The target is a bacterial acylphosphatase, a small enzyme that hydrolyzes acyl phosphates.

Target sequence: MGIVRAHVVISGRVQGVYFRSYVKERAVSMGIHGWVRNLFDGTVEAIFEGETESVHRMIAWCQRGPSAARVDHVETNWLTPLQDSTTFELRRTAAAE

Starting sequence of the 82-residue minibinder: MPSSRELLEEEKEEFKKMPDKEKGVNTFIDIAKDEGLFRGKENDPEFLKKIKELKKKAIEAAKKGELSFDKLIEEALKIIEA

A model of the two together, with the target as the first chain:
Amino acid sequence: MGIVRAHVVISGRVQGVYFRSYVKERAVSMGIHGWVRNLFDGTVEAIFEGETESVHRMIAWCQRGPSAARVDHVETNWLTPLQDSTTFELRRTAAAE
Amino acid sequence: MPSSRELLEEEKEEFKKMPDKEKGVNTFIDIAKDEGLFRGKENDPEFLKKIKELKKKAIEAAKKGELSFDKLIEEALKIIEA
């Protein structure tokens, strides 16, 4: 029942495989809010906020990714929920912080 | 939605900062694909051939210290918008 928020960075051969599109499709179906984007360092970055079980399922799926991807690592940092969004957004590519 | 040119121009400034220019070319192409610039052409063998040739030529230029992202963008747009 609880709401959680996770910051996720996915490394590997994870760009050029439509990772963001697959993530958005799943996030919408699972009621997860937040966003996903490519970073210029070759990684995929996301914020997932939603029901605990749904967010954990999404992160577990990110370990495999799309069939064309090779996911080497999924770094997860748990954050305090903000509830600052009611959608899941595909964001433009950005610089890594 | 940004235009193809706007998206590629934003990428240019970030890739100029990268120390590894060969990795930058690969990432540039992968991001362009992910942003939907290849829409409708993803299974076109002539399009894919042109993209592969552009990538190879850009990597060779990067090895020689001669890479121009301005030229890379113009060539990419010609292929994408053909």

The site on the target consists mostly of loops. One stretch runs from Gln15 to Tyr18, with Arg20 on a nearby helix; another runs from Asn38 to Gly42 and includes the aromatic Phe40 and acidic Asp41; a third comprises Arg91, Arg92 and Thr93. All structures and binding outcomes here are computed predictions, and none is measured experimentally.

Each trial mutates the parent sequence, meaning the best binder so far. At the outset, the binder has no reliably predicted position on the target.

## Trial 1: I31K, E35T and E42A

I31K and E35T in the binder's second helix, together with E42A in a loop, give a predicted loss. They replace a hydrophobic side chain with a charged one and remove two acids. Neither design can be placed reliably on the target, so contacts cannot explain the result.

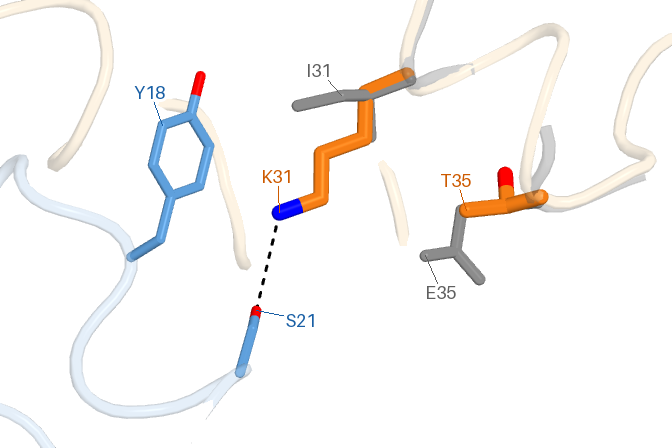
I31K and E35T near target Tyr18 and Ser21, with the old binder laid onto the new pose, old side chains in gray, new ones in orange and target residues in blue. Each close-up shows one of several predicted models, with close polar atoms joined by dashes; the text follows the consensus of the predictions, so the two can differ.

## Trial 2: E10R, F15L and E35R

With E10R and F15L in the first helix and E35R in the second, the binder is predicted to bind worse. Two charges are reversed and an aromatic ring is removed, but the placement remains uncertain and there are no contacts to interpret.

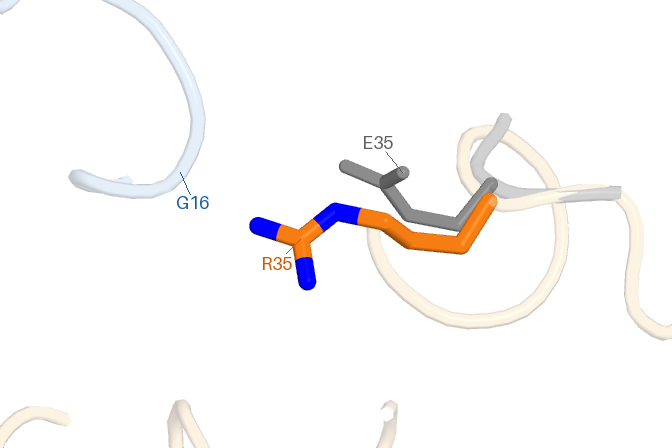
E35R near target Gly16, with the old binder laid onto the new pose.

## Trial 3: D34G

D34G, in the second helix, is computed to be unfavorable. Again there is no dependable interface to inspect. Glycine removes the carboxylate and tends to destabilize helices, and either effect might contribute.

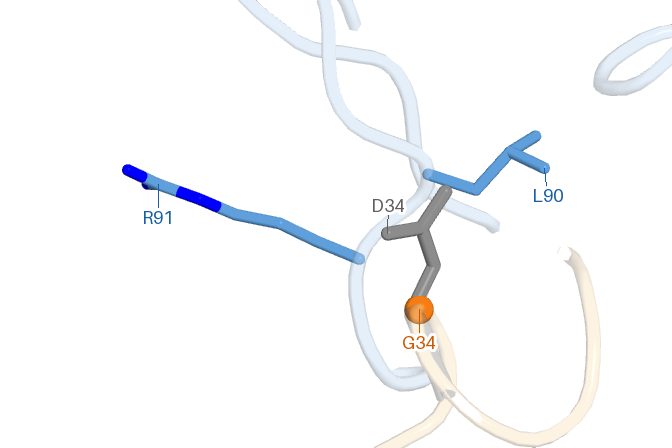
D34G near target Leu90 and Arg91, with the old binder laid onto the new pose.

## Trial 4: D30N

D30N, in the second helix, brings a predicted gain and enters the parent sequence. The binder now takes a well-defined position, with its Asn30 resting against target Gln15 and Gly16. Asparagine is about the size of aspartate but is neutral and can donate hydrogen bonds, so it may be easier to bury against this uncharged stretch of loop.

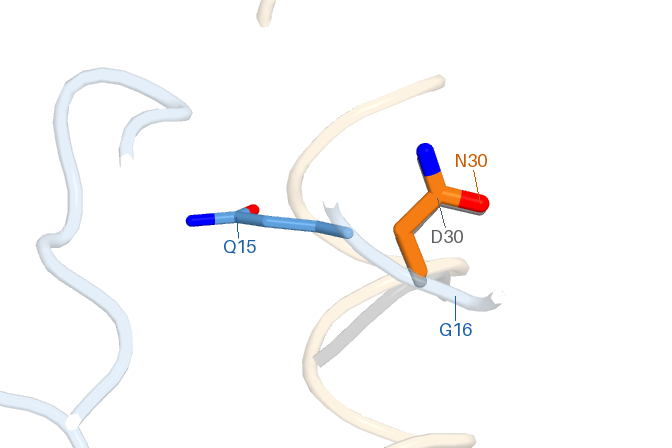
D30N beside target Gln15 and Gly16.

## Trial 5: E14K, K33I and E35Q

E14K in the first helix, with K33I and E35Q in the second, produces a large predicted loss. In the parent sequence, Glu14 touches target Phe40, while Lys33 lies against target Gly16 and Tyr18 and hydrogen bonds to the Gly16 backbone. Binder Glu35 forms a salt bridge with target Arg20 and hydrogen bonds to the backbone and side chain of target Thr93.

The variant has no reliable placement. Isoleucine cannot supply lysine's hydrogen bond and glutamine cannot form a salt bridge, although the three mutations' effects cannot be separated.

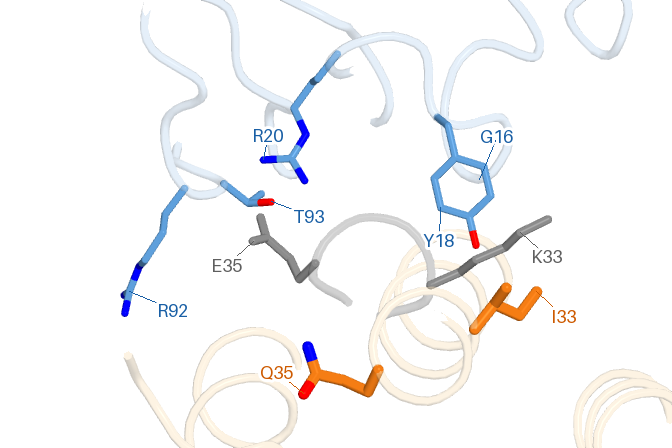
E35Q and K33I laid onto the earlier pose, near target Gly16, Tyr18, Arg20 and Thr93.

## Trial 6: E11A, E14R and E35D

The combination of E11A, E14R and E35D is predicted to bind worse. On the first helix, Ala11 and Arg14 still touch target Phe40, and Arg14 also reaches target Ala95. Binder Asp35 keeps the bonds to target Arg20 and Thr93 and adds packing against Arg92 and Thr93.

Elsewhere, binder Ile31, Lys33 and Asp34 lose their packing against target Gln15, Tyr18 and Gly16, respectively. The shorter acid may shift the second helix to reach its partners, but the other two mutations could also be responsible.

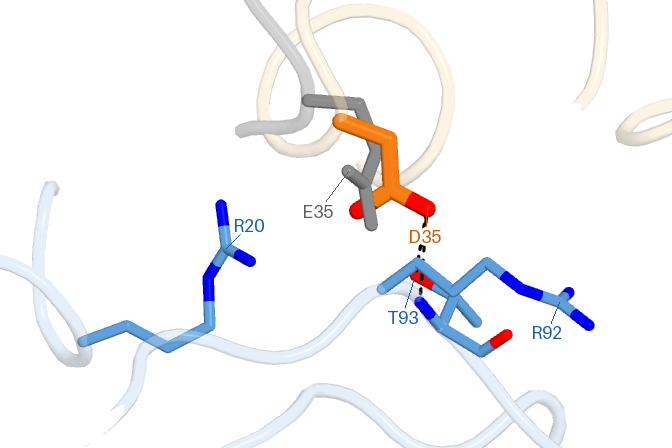
E35D with target Arg20, Arg92 and Thr93.

## Trial 7: E10W

E10W, in the first helix, is computed to be unfavorable. Binder Glu10 forms a salt bridge with target Arg92, and with tryptophan in its place the binding position becomes uncertain. A bulky neutral ring seems a poor substitute for that charge pair.

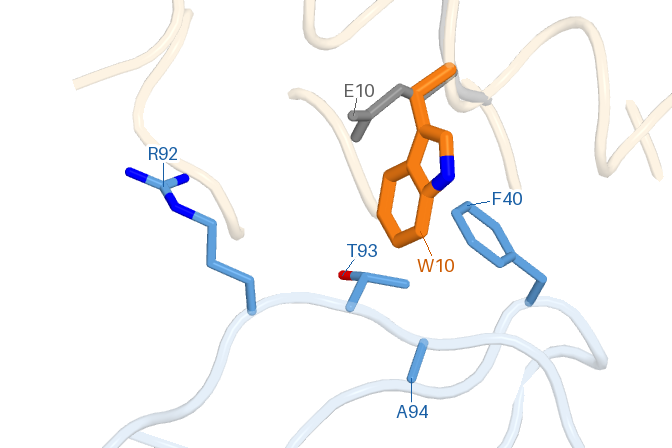
E10W near target Phe40, Arg92, Thr93 and Ala94.

## Trial 8: P2L

P2L, in the binder's N-terminal loop, leaves predicted binding about the same and is not carried forward. Leucine rests against target Arg92, as proline does. A hydrogen bond appears between binder Lys23 and the backbone of target Asp41, without evident benefit.

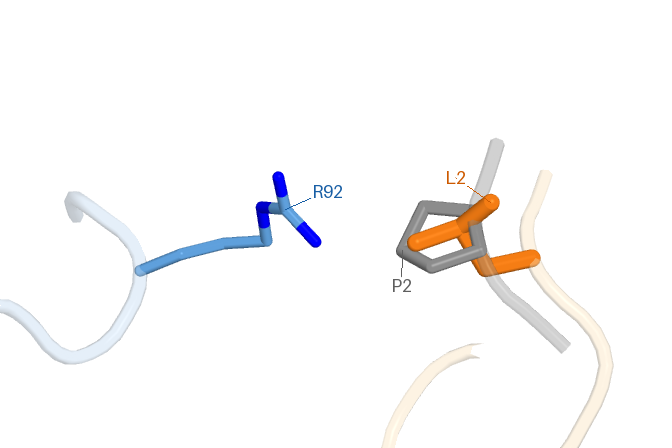
P2L beside target Arg92.

## Trial 9: E14G

E14G, in the first helix, is computed to be roughly neutral, so the parent sequence keeps Glu14. Glycine gives up most of the contact with target Phe40. Binder Thr27 now meets that ring and Lys23 hydrogen bonds to the backbone of target Asp41, while binder Glu35 loses its bond to the backbone of target Thr93. These changes may offset one another.

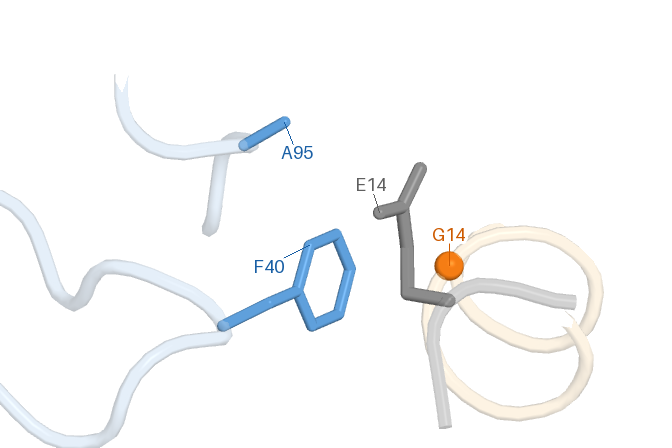
E14G near target Phe40 and Ala95.

## Trial 10: E11I, F15L and T27I

E11I and F15L in the first helix, with T27I in the second, yield a large predicted gain, and all three enter the parent sequence. Ile11 takes over glutamate's contact with target Phe40, while Leu15 only grazes the ring that Phe15 lay against. Where Thr27 skimmed target Gln15, Phe40 and Gly42, Ile27 sits against Asp41 and Gly42.

Binder Glu10 also gains contact with target Phe40, although binder Asp34 loses its packing against target Gly16 and its hydrogen bond to the Tyr18 backbone. A more hydrophobic surface facing the Phe40 loop plausibly explains the gain, but no single mutation can take the credit.

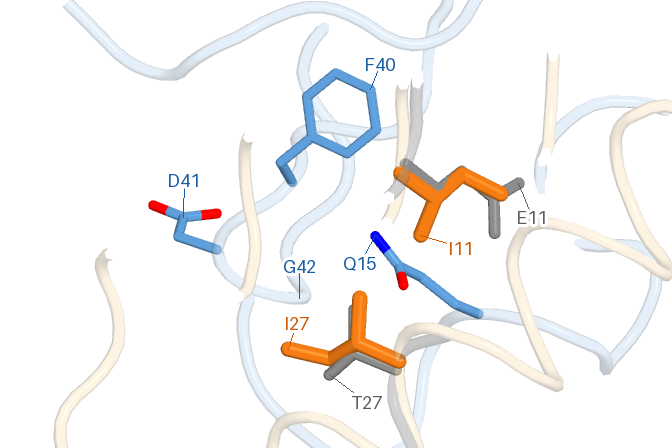
T27I and E11I with target Gln15, Phe40, Asp41 and Gly42.

## Trial 11: K23D

With K23D in the second helix, the design is predicted to bind much worse. Binder Lys23 only brushes target Asp41; aspartate makes no consistent contact, and binder Glu10 loses touch with target Phe40. Such small contact changes hardly account for the result. Losing a positive charge near Asp41 may matter, since charges interact without touching.

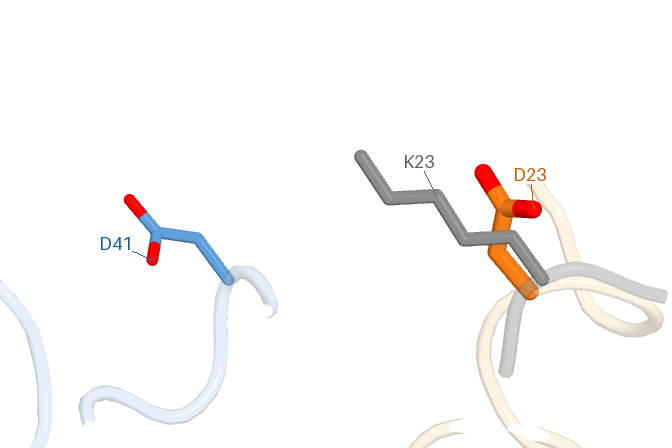
K23D near target Asp41.

## Trial 12: I31D

I31D, in the second helix, is computed to be strongly unfavorable. Binder Ile31 nestles against target Phe40 and Thr93, whereas the aspartate variant cannot be placed with confidence. The likely cost is lost hydrophobic packing, compounded by having to strip water from a carboxylate beside an aromatic ring.

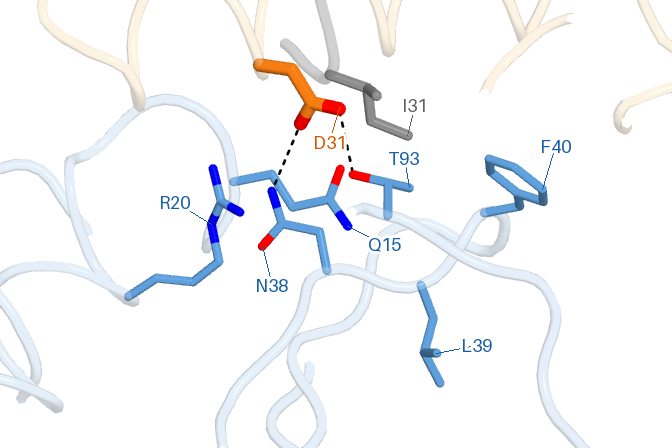
I31D among target Gln15, Arg20, Asn38, Leu39, Phe40 and Thr93.

## Trial 13: E14G

E14G, made on the current parent sequence, gives a predicted gain and is carried forward. As before, glycine retains little of glutamate's contact with target Phe40. This time binder Leu15 settles against the ring, while binder Glu10 leaves it.

Removing the side chain may let the aliphatic surface introduced in trial 10 fit Phe40 better. The same mutation was neutral in trial 9, so its value depends on the surrounding sequence.

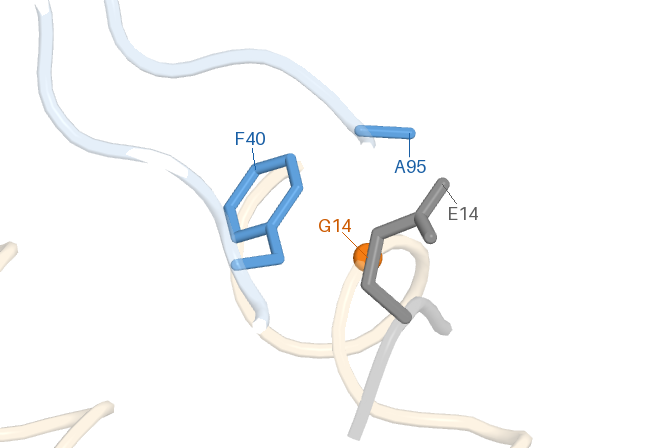
E14G with target Phe40 and Ala95.

## Trial 14: N30H, I31H and D34Y

N30H, I31H and D34Y, all in the second helix, cause a large predicted loss. In the parent sequence, Asp34 hydrogen bonds to target Asn38 and the Gly16 backbone, and its own backbone bonds to target Arg20. Binder Asn30 meets target Gln15 and Gly16, and binder Ile31 meets target Phe40 and Thr93. The variant has no well-defined position, perhaps because three rings cannot fit this close-set surface; their individual effects are unknown.

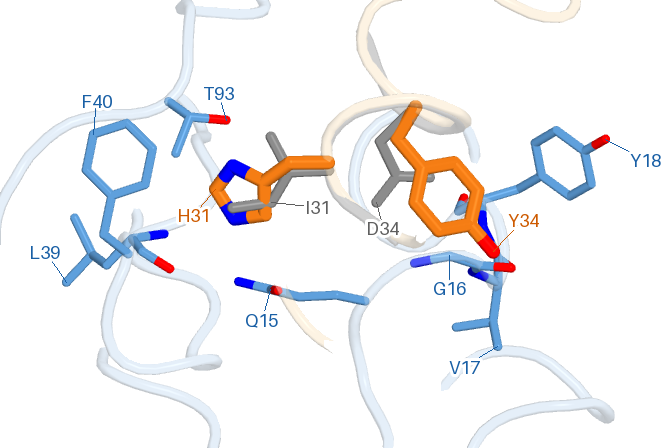
D34Y and I31H laid onto the earlier pose, near target Gln15 to Tyr18, Leu39, Phe40 and Thr93.

## Trial 15: K33A, D34N and E35Q

Together, K33A, D34N and E35Q are predicted to make binding much worse. These neighbors on the second helix supply the parent sequence's bonds to target Gly16, Arg20, Asn38 and Thr93, and the variant's placement is uncertain. Alanine removes lysine's reach, while the amides keep the acids' shapes without their charge. The charged trio appears important as a group, though no member is tested alone here.

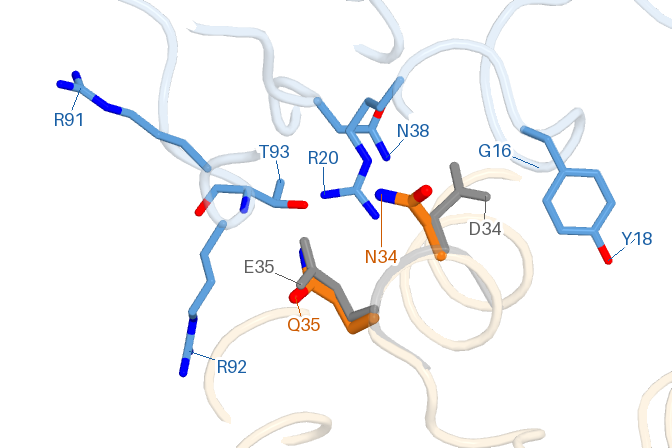
D34N and E35Q laid onto the earlier pose, near target Gly16, Arg20, Asn38 and Thr93.

## Trial 16: I31T

I31T results in a large predicted loss. Binder Thr31 still touches target Thr93 but no longer reaches Phe40, and renewed packing of binder Asp34 against target Gly16 does not compensate. Threonine is branched like isoleucine, yet smaller and polar. Taken with I31D, this suggests that position 31 needs enough nonpolar bulk to meet the ring.

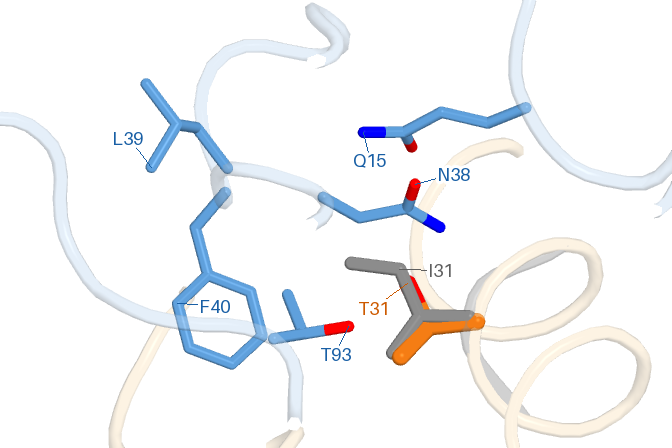
I31T among target Gln15, Asn38, Leu39, Phe40 and Thr93.

## Trial 17: K23L

K23L is computed to be highly unfavorable. Leucine loses lysine's faint contact with target Asp41, although binder Asp34 regains its packing against target Gly16 and its bond to the Tyr18 backbone. The contacts again leave the loss unexplained. Since both an acidic and a hydrophobic replacement fare badly, the missing lysine, perhaps its charge, is a likelier cause than repulsion alone.

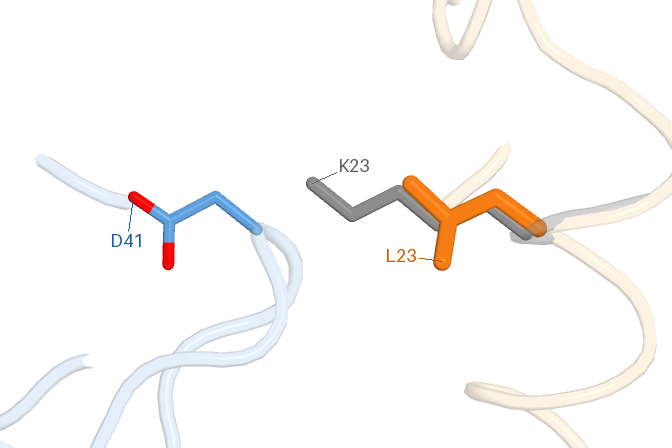
K23L near target Asp41.

## Trial 18: I27L

The I27L variant is predicted to bind worse. Either side chain on the second helix lies against target Gly42, but with leucine, Ile11 on the binder's first helix loses contact with target Phe40. The two isomers differ in branching, so shape at position 27 may influence how both helices meet the loop.

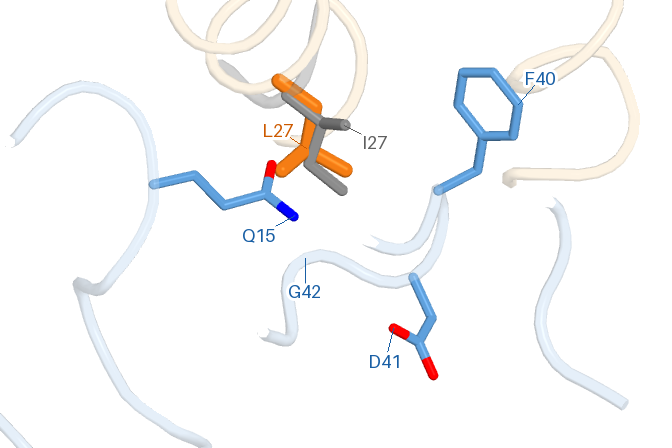
I27L with target Gln15, Phe40, Asp41 and Gly42.

## The resulting design

The best design is the parent sequence established in trial 13, carrying E11I, E14G, F15L, T27I and D30N. It is predicted to bind far better than the starting design, with a confidently modelled interface.

Final sequence: MPSSRELLEEIKEGLKKMPDKEKGVNIFINIAKDEGLFRGKENDPEFLKKIKELKKKAIEAAKKGELSFDKLIEEALKIIEA

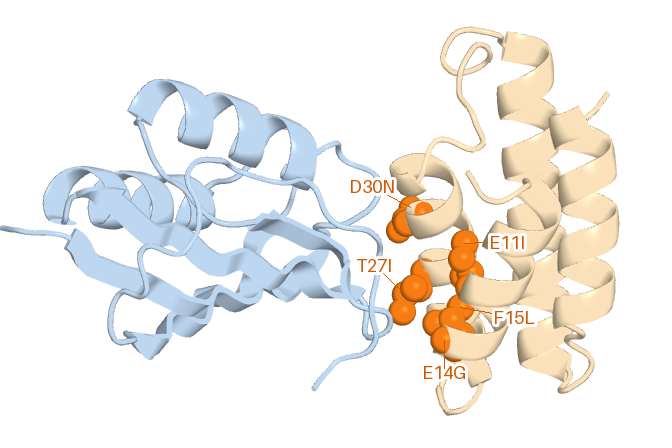
The whole final complex, with the target in pale blue, the binder in pale orange and side chains that differ from the start as orange spheres.

## What this target wants from a binder

The predictions favor an aliphatic patch around target Phe40, formed by binder Ile11, Leu15 and Ile31, with binder Ile27 against target Gly42. Single mutations support isoleucine at positions 27 and 31, whereas Ile11 and Leu15 are supported only as part of a group. With this patch present, glycine is preferred to glutamate at position 14.

Beside the patch, they favor a polar network. Neutral binder Asn30 and long, basic Lys33 lie along the target's Gln15 to Tyr18 loop. Three binder acids complete it: Asp34 bonds to target Gly16, Arg20 and Asn38, Glu35 to target Arg20 and Thr93, and Glu10 to target Arg92. Binder Lys23 is worth keeping near target Asp41 despite its scant contact.

The predictions argue against small polar or charged residues at binder position 31, aspartate at 30, leucine at 27, tryptophan at 10, and aspartate or leucine at 23. They also disfavor crowding positions 30, 31 and 34 with rings, or neutralizing positions 33 to 35 together.